Student: The target is a siderophore-interacting protein C-terminal domain-containing protein from Leucobacter.

Its sequence is: MDPDDSATTDPRTHAEHDHGHLDCVLAAGDISDLPGLRAWCASLPRHSYGQIFIEVFTPFQIQPLDAPHHVGVTWLCREERRPSTRPGIGVPRGQTLADAVDAWLSEWIRADPHSWHFMLWMGARSSSVMRSFWRRVEAEVDQLWSGEMSR

The starting minibinder, 63 residues long, is: SFRGLSPEVQAILDRLMASSDKEERKELARQILAQIKKEMRSDKPAPLNFDLVRFVYEVIKAQ

This is the structural model for those sequences.
Amino acid sequence: MDPDDSATTDPRTHAEHDHGHLDCVLAAGDISDLPGLRAWCASLPRHSYGQIFIEVFTPFQIQPLDAPHHVGVTWLCREERRPSTRPGIGVPRGQTLADAVDAWLSEWIRADPHSWHFMLWMGARSSSVMRSFWRRVEAEVDQLWSGEMSR
Amino acid sequence: SFRGLSPEVQAILDRLMASSDKEERKELARQILAQIKKEMRSDKPAPLNFDLVRFVYEVIKAQ
Repeated sequence: MDPDDSATTDPRTHAEHDHGHLDCVLAAGDISDLPGLRAWCASLPRHSYGQIFIEVFTPFQIQPLDAPHHVGVTWLCREERRPSTRPGIGVPRGQTLADAVDAWLSEWIRADPHSWHFMLWMGARSSSVMRSFWRRVEAEVDQLWSGEMSR
Repeated sequence: SFRGLSPEVQAILDRLMASSDKEERKELARQILAQIKKEMRSDKPAPLNFDLVRFVYEVIKAQ
């Protein structure tokens, strides 16, 4: 375990901010998103910090991703090794990814509406679980837009 | 000034930044929110800049 990952991904240690120069990032994707994620990473300032979650089926799918030094990259390998032949059996595609992103938001962002101060890259759109998850994030952001962040 | 915006969002923002009319600025800010929501619902990966969201809400709620 890299002891610097939590310090480099803590959005609160970089609370000072000016418009359009967001340093904190969060990204979530699956293996099909790698070309897009690589392009996005190349566009990030070198001092960016935060987290990238990438869901794959097996560790053999893990590939290099050149992200800024302080941006953590976590590969999420699904635990189920064989195809499900029945609806609802095993962990659905995208569930591990959604859980990881949700946990990160709860740990670093949701406690304080002013912590919604980061860049978000919303991938894994081929997963119905992830599409539903992003709609819930949208609803949460819409509630913030309607009143809470302006305070 | 805001990083990571789509061309559509950037175009509306440019008009907002060029306007000194309070009601026009509010209308353009609402258009930015609508475009962001459209992009969040698309089938493609979507970036979101939360500083822009905060700025847009400040414009909408200004006296």

What is the binding site like?

Tutor: It centres on the target's strand from Met119 to Met122, with neighbouring loops and a helix bearing Glu138, Val141 and Asp142. All structures and binding outcomes here are computed, not measured.

Student: Binder loop residue Arg3 hydrogen-bonds to the target's Leu22 backbone and rests against Pro45. What does lysine in place of Arg3 do?

Tutor: It scores about level with the start, which remains the running best. Lysine keeps the Pro45 contact without the hydrogen bond, suggesting that bond contributes little.

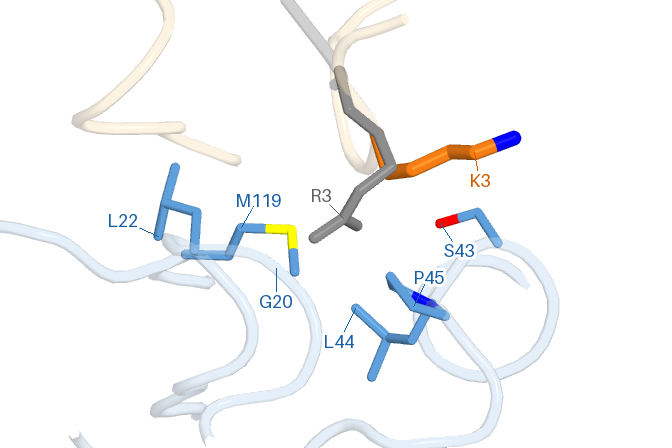
Lysine in place of Arg3 near target Leu22 and Pro45, with the old side chain gray, the new one orange and target residues blue. Throughout, dashed lines are the polar contacts of just the one model drawn; the text follows the consensus of the predictions, so the two can differ.

Student: And glycine in place of Ser42, a loop residue whose backbone hydrogen-bonds to target Arg125?

Tutor: This substitution is predicted to stabilize the complex, giving a new running best. Gly42 only grazes Arg125, while binder Arg54 gains a hydrogen bond to the target's Trp116 backbone. Glycine's flexibility may let the loop settle more comfortably.

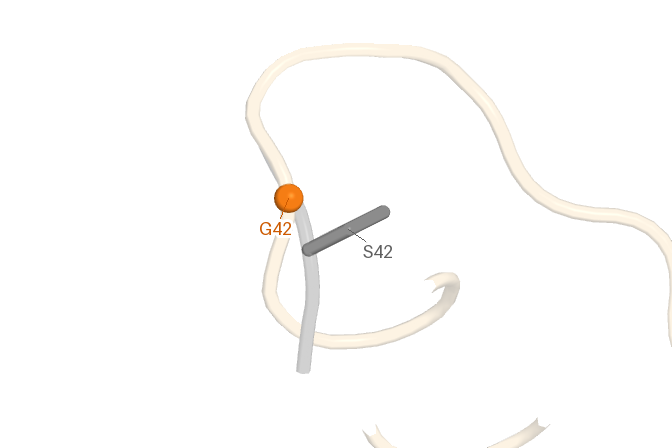
Glycine in place of Ser42, with no target residue close enough to draw.

Student: Phe50, in the binder's third helix, nestles against target Trp116, Phe118, Leu120 and Val141, and pairs backbones with Phe118. What about serine in place of Phe50?

Tutor: That candidate scores below the running best. Serine keeps the pairing and hydrogen-bonds to the Trp116 and Phe118 backbones, but the ring's packing disappears, as do salt bridges elsewhere to target Glu138 and Asp142. Polar bonds apparently cannot replace a filled hydrophobic patch.

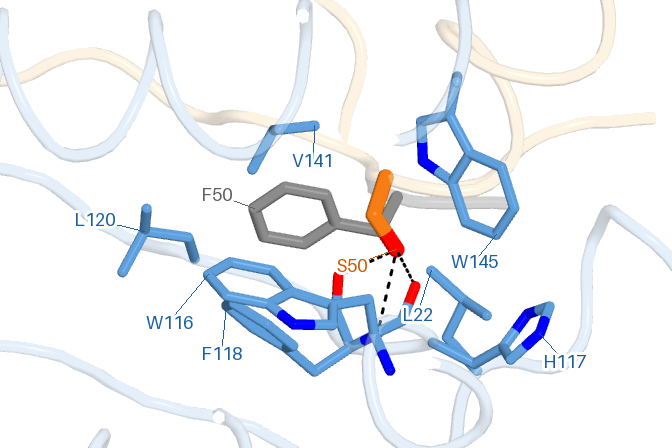
Serine in place of Phe50, among target Trp116, Phe118, Leu120 and Val141.

Student: In the same helix, Arg54 bonds to the target's Trp116 backbone and leans on Trp145. How does isoleucine in place of Arg54 fare?

Tutor: Predicted affinity hardly changes, so arginine stays. Isoleucine touches target His117 and Trp145, packing that may offset the lost hydrogen bond.

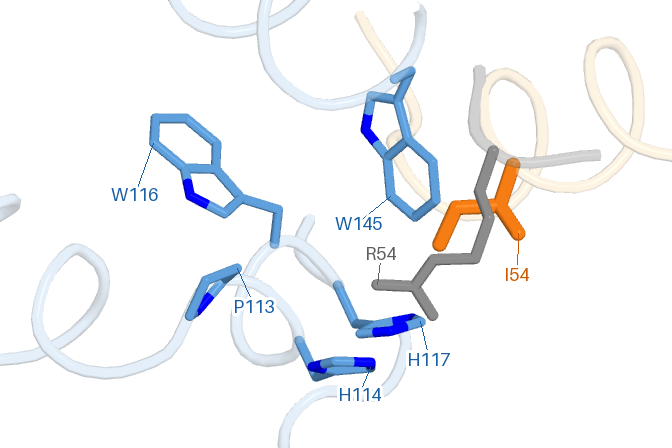
Isoleucine in place of Arg54, near target Trp116, His117 and Trp145.

Student: Further along, Lys61 just brushes target Trp145 and Glu148. What about arginine in place of Lys61?

Tutor: The two score alike, and lysine is kept. Arginine finds no lasting partner on the target, consistent with a peripheral position.

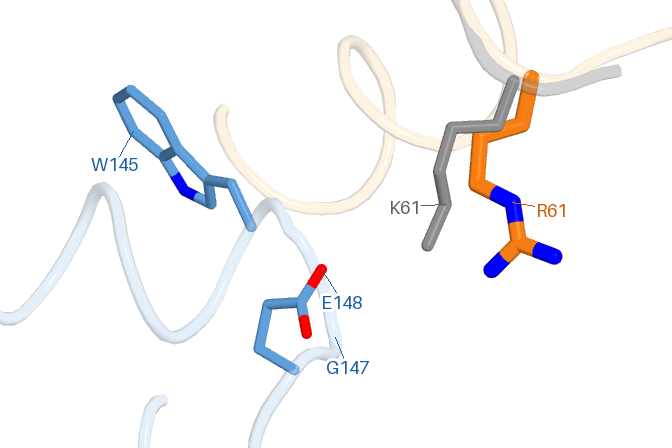
Arginine in place of Lys61, near target Trp145 and Glu148.

Student: Pro47, in the binder's strand, has only faint contact with target Leu120. What happens with threonine in place of Pro47?

Tutor: It is expected to enhance affinity and joins the running best. Threonine lightly touches target Trp40, Met119, Leu120 and Trp121, while binder Leu48 loses its packing against Leu120. These contacts hardly explain the gain; perhaps threonine suits a strand better than rigid proline does.

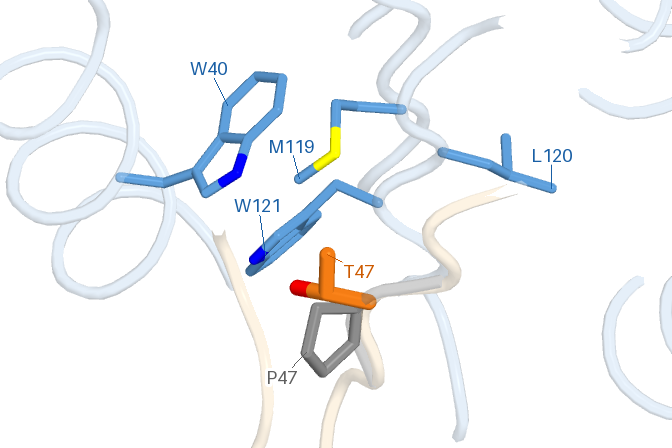
Threonine in place of Pro47, beside target Trp40, Met119, Leu120 and Trp121.

Student: Given those light contacts, what about serine in place of Thr47?

Tutor: Predicted stability is much the same, so threonine remains. Serine skims the same residues, suggesting threonine's methyl group is dispensable.

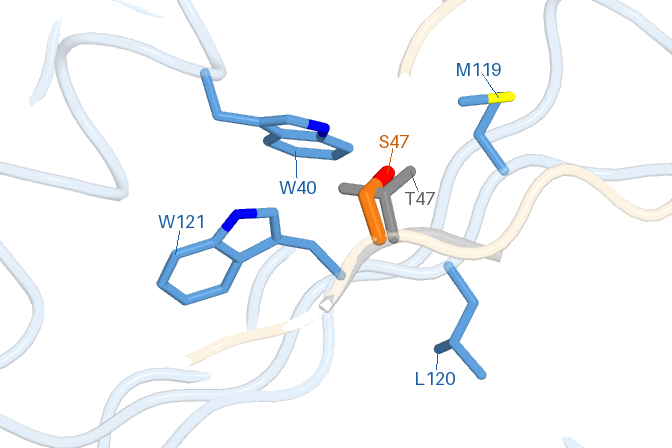
Serine in place of Thr47, beside target Trp40, Met119, Leu120 and Trp121.

Student: Binder Arg3 now bonds to the target's Gly20 and Leu22 backbones and still touches Pro45. What does glutamate in place of Arg3 do?

Tutor: It scores on a par with the running best and is not adopted. Glutamate trades those contacts for one with target His21. With lysine also tolerated, neither charge seems preferred here.

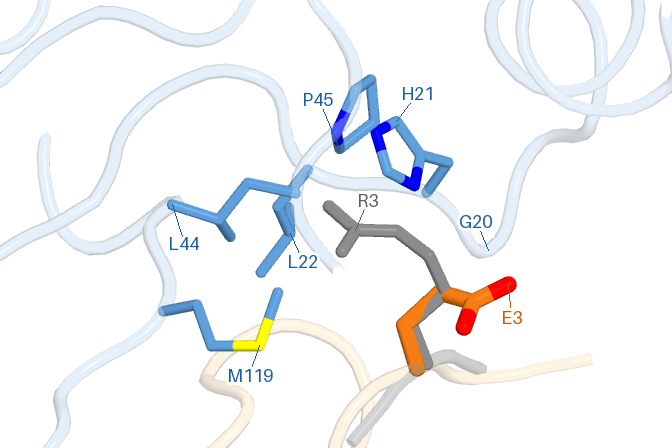
Glutamate in place of Arg3, near target Gly20, His21, Leu22 and Pro45.

Student: Glu39, in the binder's second helix, scarcely reaches target Arg125. And arginine in place of Glu39?

Tutor: No real change in affinity is expected, and glutamate stays. Arg39 hydrogen-bonds to Arg125 through its own backbone, so the side chain probably matters little.

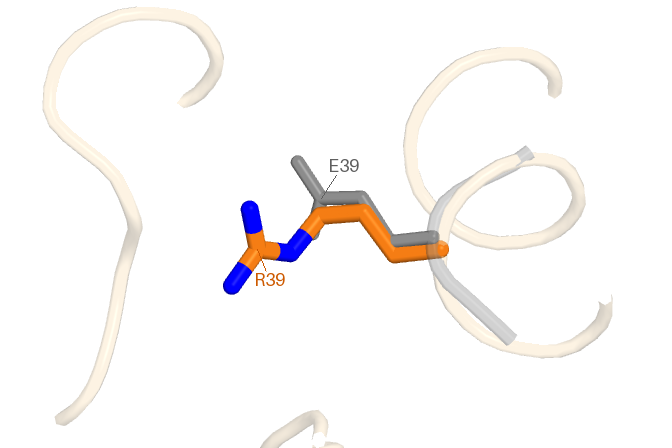
Arginine in place of Glu39, with no target residue near enough to show.

Student: In the binder's strand, Ala46 pairs backbones with target Met122. How about isoleucine in place of Ala46?

Tutor: This candidate roughly ties the running best, which keeps alanine. Isoleucine preserves the pairing and adds packing against Met122, suggesting the backbone bond matters more than extra bulk.

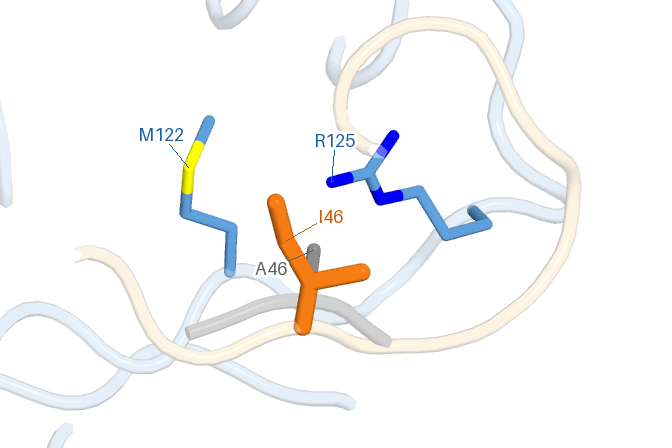
Isoleucine in place of Ala46, near target Met122 and Arg125.

Student: Tyr57, in the binder's third helix, hydrogen-bonds to target Asp142 and lies against Trp145. What follows from isoleucine in place of Tyr57?

Tutor: Modelled affinity holds steady, so the substitution is left out. Isoleucine contacts target Trp145, Glu148 and Met149, and binder Ile60 and Lys61 gain contacts nearby, possibly balancing the lost Asp142 bond.

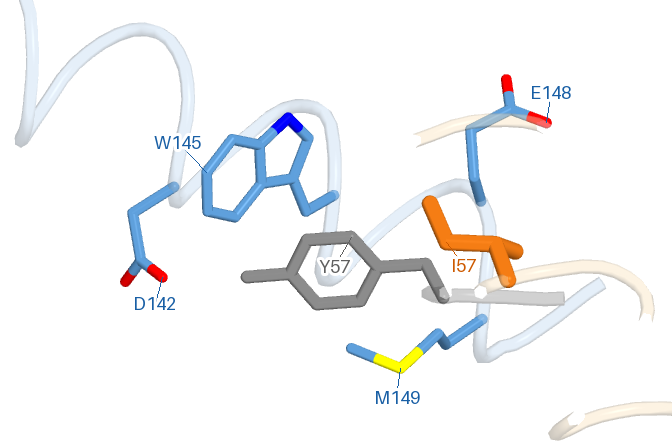
Isoleucine in place of Tyr57, near target Asp142, Trp145, Glu148 and Met149.

Student: Binder Thr47 still only brushes target Trp40 and Met119 through Trp121. What about tryptophan in place of Thr47?

Tutor: Tryptophan is predicted to destabilize the complex and is dropped. It packs more fully against Trp40, Met119 and Trp121, so contacts alone don't explain the loss. Its bulk may strain the strand pairing where threonine and serine fit easily.

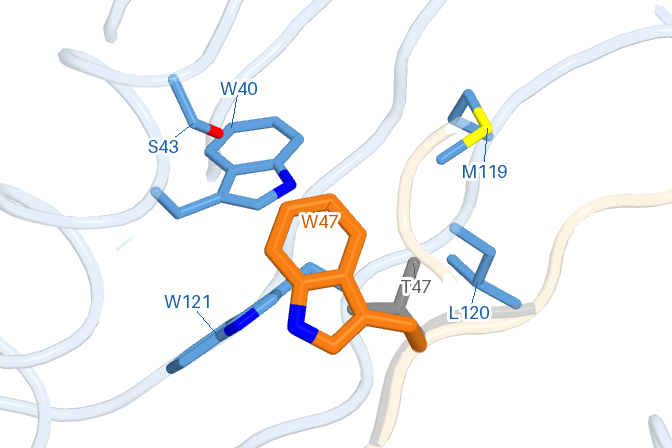
Tryptophan in place of Thr47, beside target Trp40, Met119 and Trp121.

Student: And lysine in place of Tyr57, the residue touching target Asp142 and Trp145?

Tutor: That scores above the running best and replaces it. Lysine keeps the Trp145 contact and hydrogen-bonds to the target backbone at Val141, Asp142 and Leu144, while binder Phe50 gains contact with Leu144. Its amine probably caps the end of the target's helix, offering exposed carbonyls a positive charge that tyrosine and isoleucine lack.

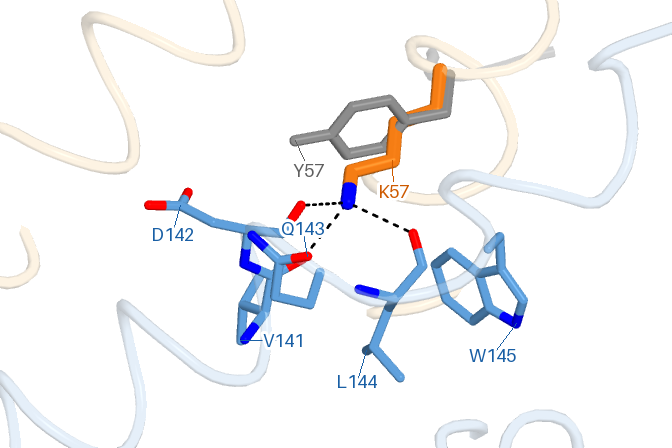
Lysine in place of Tyr57, near target Val141, Asp142, Leu144 and Trp145.

Student: Binder Arg54 now rests on target Trp145 and forms a salt bridge with Glu148. What does tyrosine in place of Arg54 do?

Tutor: It is expected to reduce affinity, so arginine is retained. Tyrosine instead touches target His117 and bonds to the Trp116 backbone, while binder Lys57 loses its bonds to Val141 and Asp142. Since isoleucine is tolerated in an earlier background, the cost may lie in disturbing Lys57 more than in losing charge.

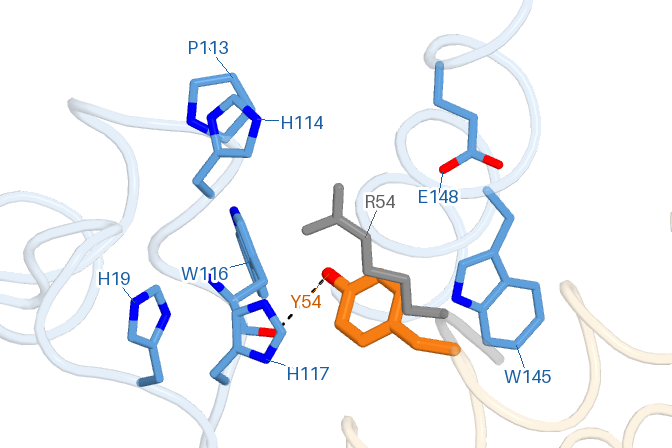
Tyrosine in place of Arg54, near target Trp116, His117, Trp145 and Glu148.

Student: Met40, in the binder's second helix, fits against target Met122, Val137 and Glu138, and its backbone bonds to Arg125. What about aspartate in place of Met40?

Tutor: The candidate scores far below the running best and is set aside. Aspartate keeps the Met122 contact and gains a salt bridge with Arg125, but loses Val137 and brings negative charge close to Glu138. Repulsion and lost hydrophobic packing likely outweigh the bridge.

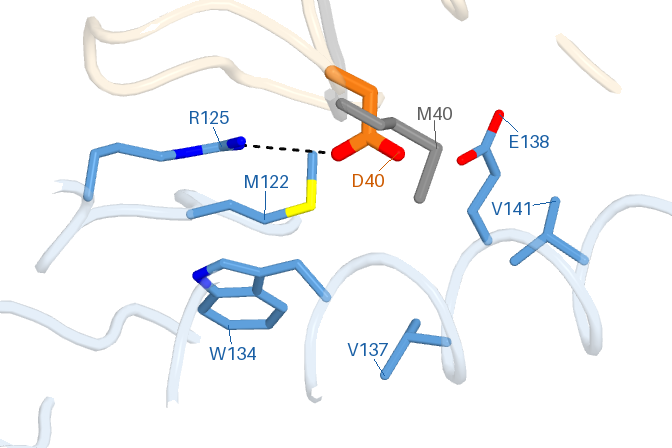
Aspartate in place of Met40, among target Met122, Arg125, Val137 and Glu138.

Student: Asp51, in the binder's third helix, touches target Leu22 and hydrogen-bonds to His117. How does lysine in place of Asp51 fare?

Tutor: It is predicted to destabilize the complex greatly, so aspartate stays. Lysine forms a salt bridge with target Asp23 but abandons the old contacts, and binder Asn49 loses its packing against Leu22 and Met119. The short acidic side chain seems to hold this region together.

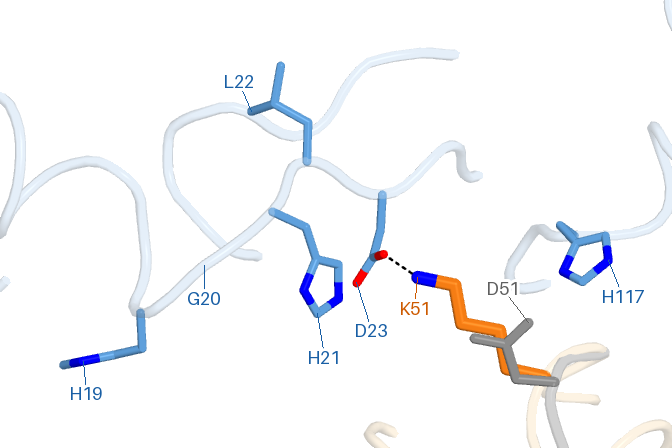
Lysine in place of Asp51, near target Leu22, Asp23 and His117.

Student: Which candidate is best overall?

Tutor: The one combining Gly42, Thr47 and Lys57, which scores far above the start and has a confidently predicted interface.

Its sequence is: SFRGLSPEVQAILDRLMASSDKEERKELARQILAQIKKEMRGDKPATLNFDLVRFVKEVIKAQ

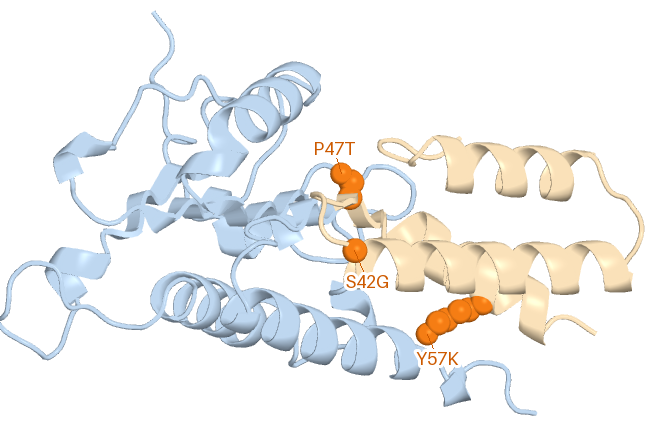
The final complex, with the target pale blue, the binder pale orange and side chains that differ from the start as orange spheres.

Student: So what does this target want from a binder?

Tutor: The predictions favor a binder strand whose Ala46 and Leu48 pair backbones with target Met122 and Leu120, flanked by hydrophobic anchors at Met40 and Phe50, with Asp51 bonding to target His117. They also favor flexible glycine at binder position 42, small threonine or serine at 47, and lysine at 57 facing the end of the target's helix. Positions 3, 39, 46 and 61 tolerate the substitutions tried. The predictions argue against serine at 50, aspartate at 40, lysine at 51, and bulky aromatics at 47 or 54, even when these add new contacts.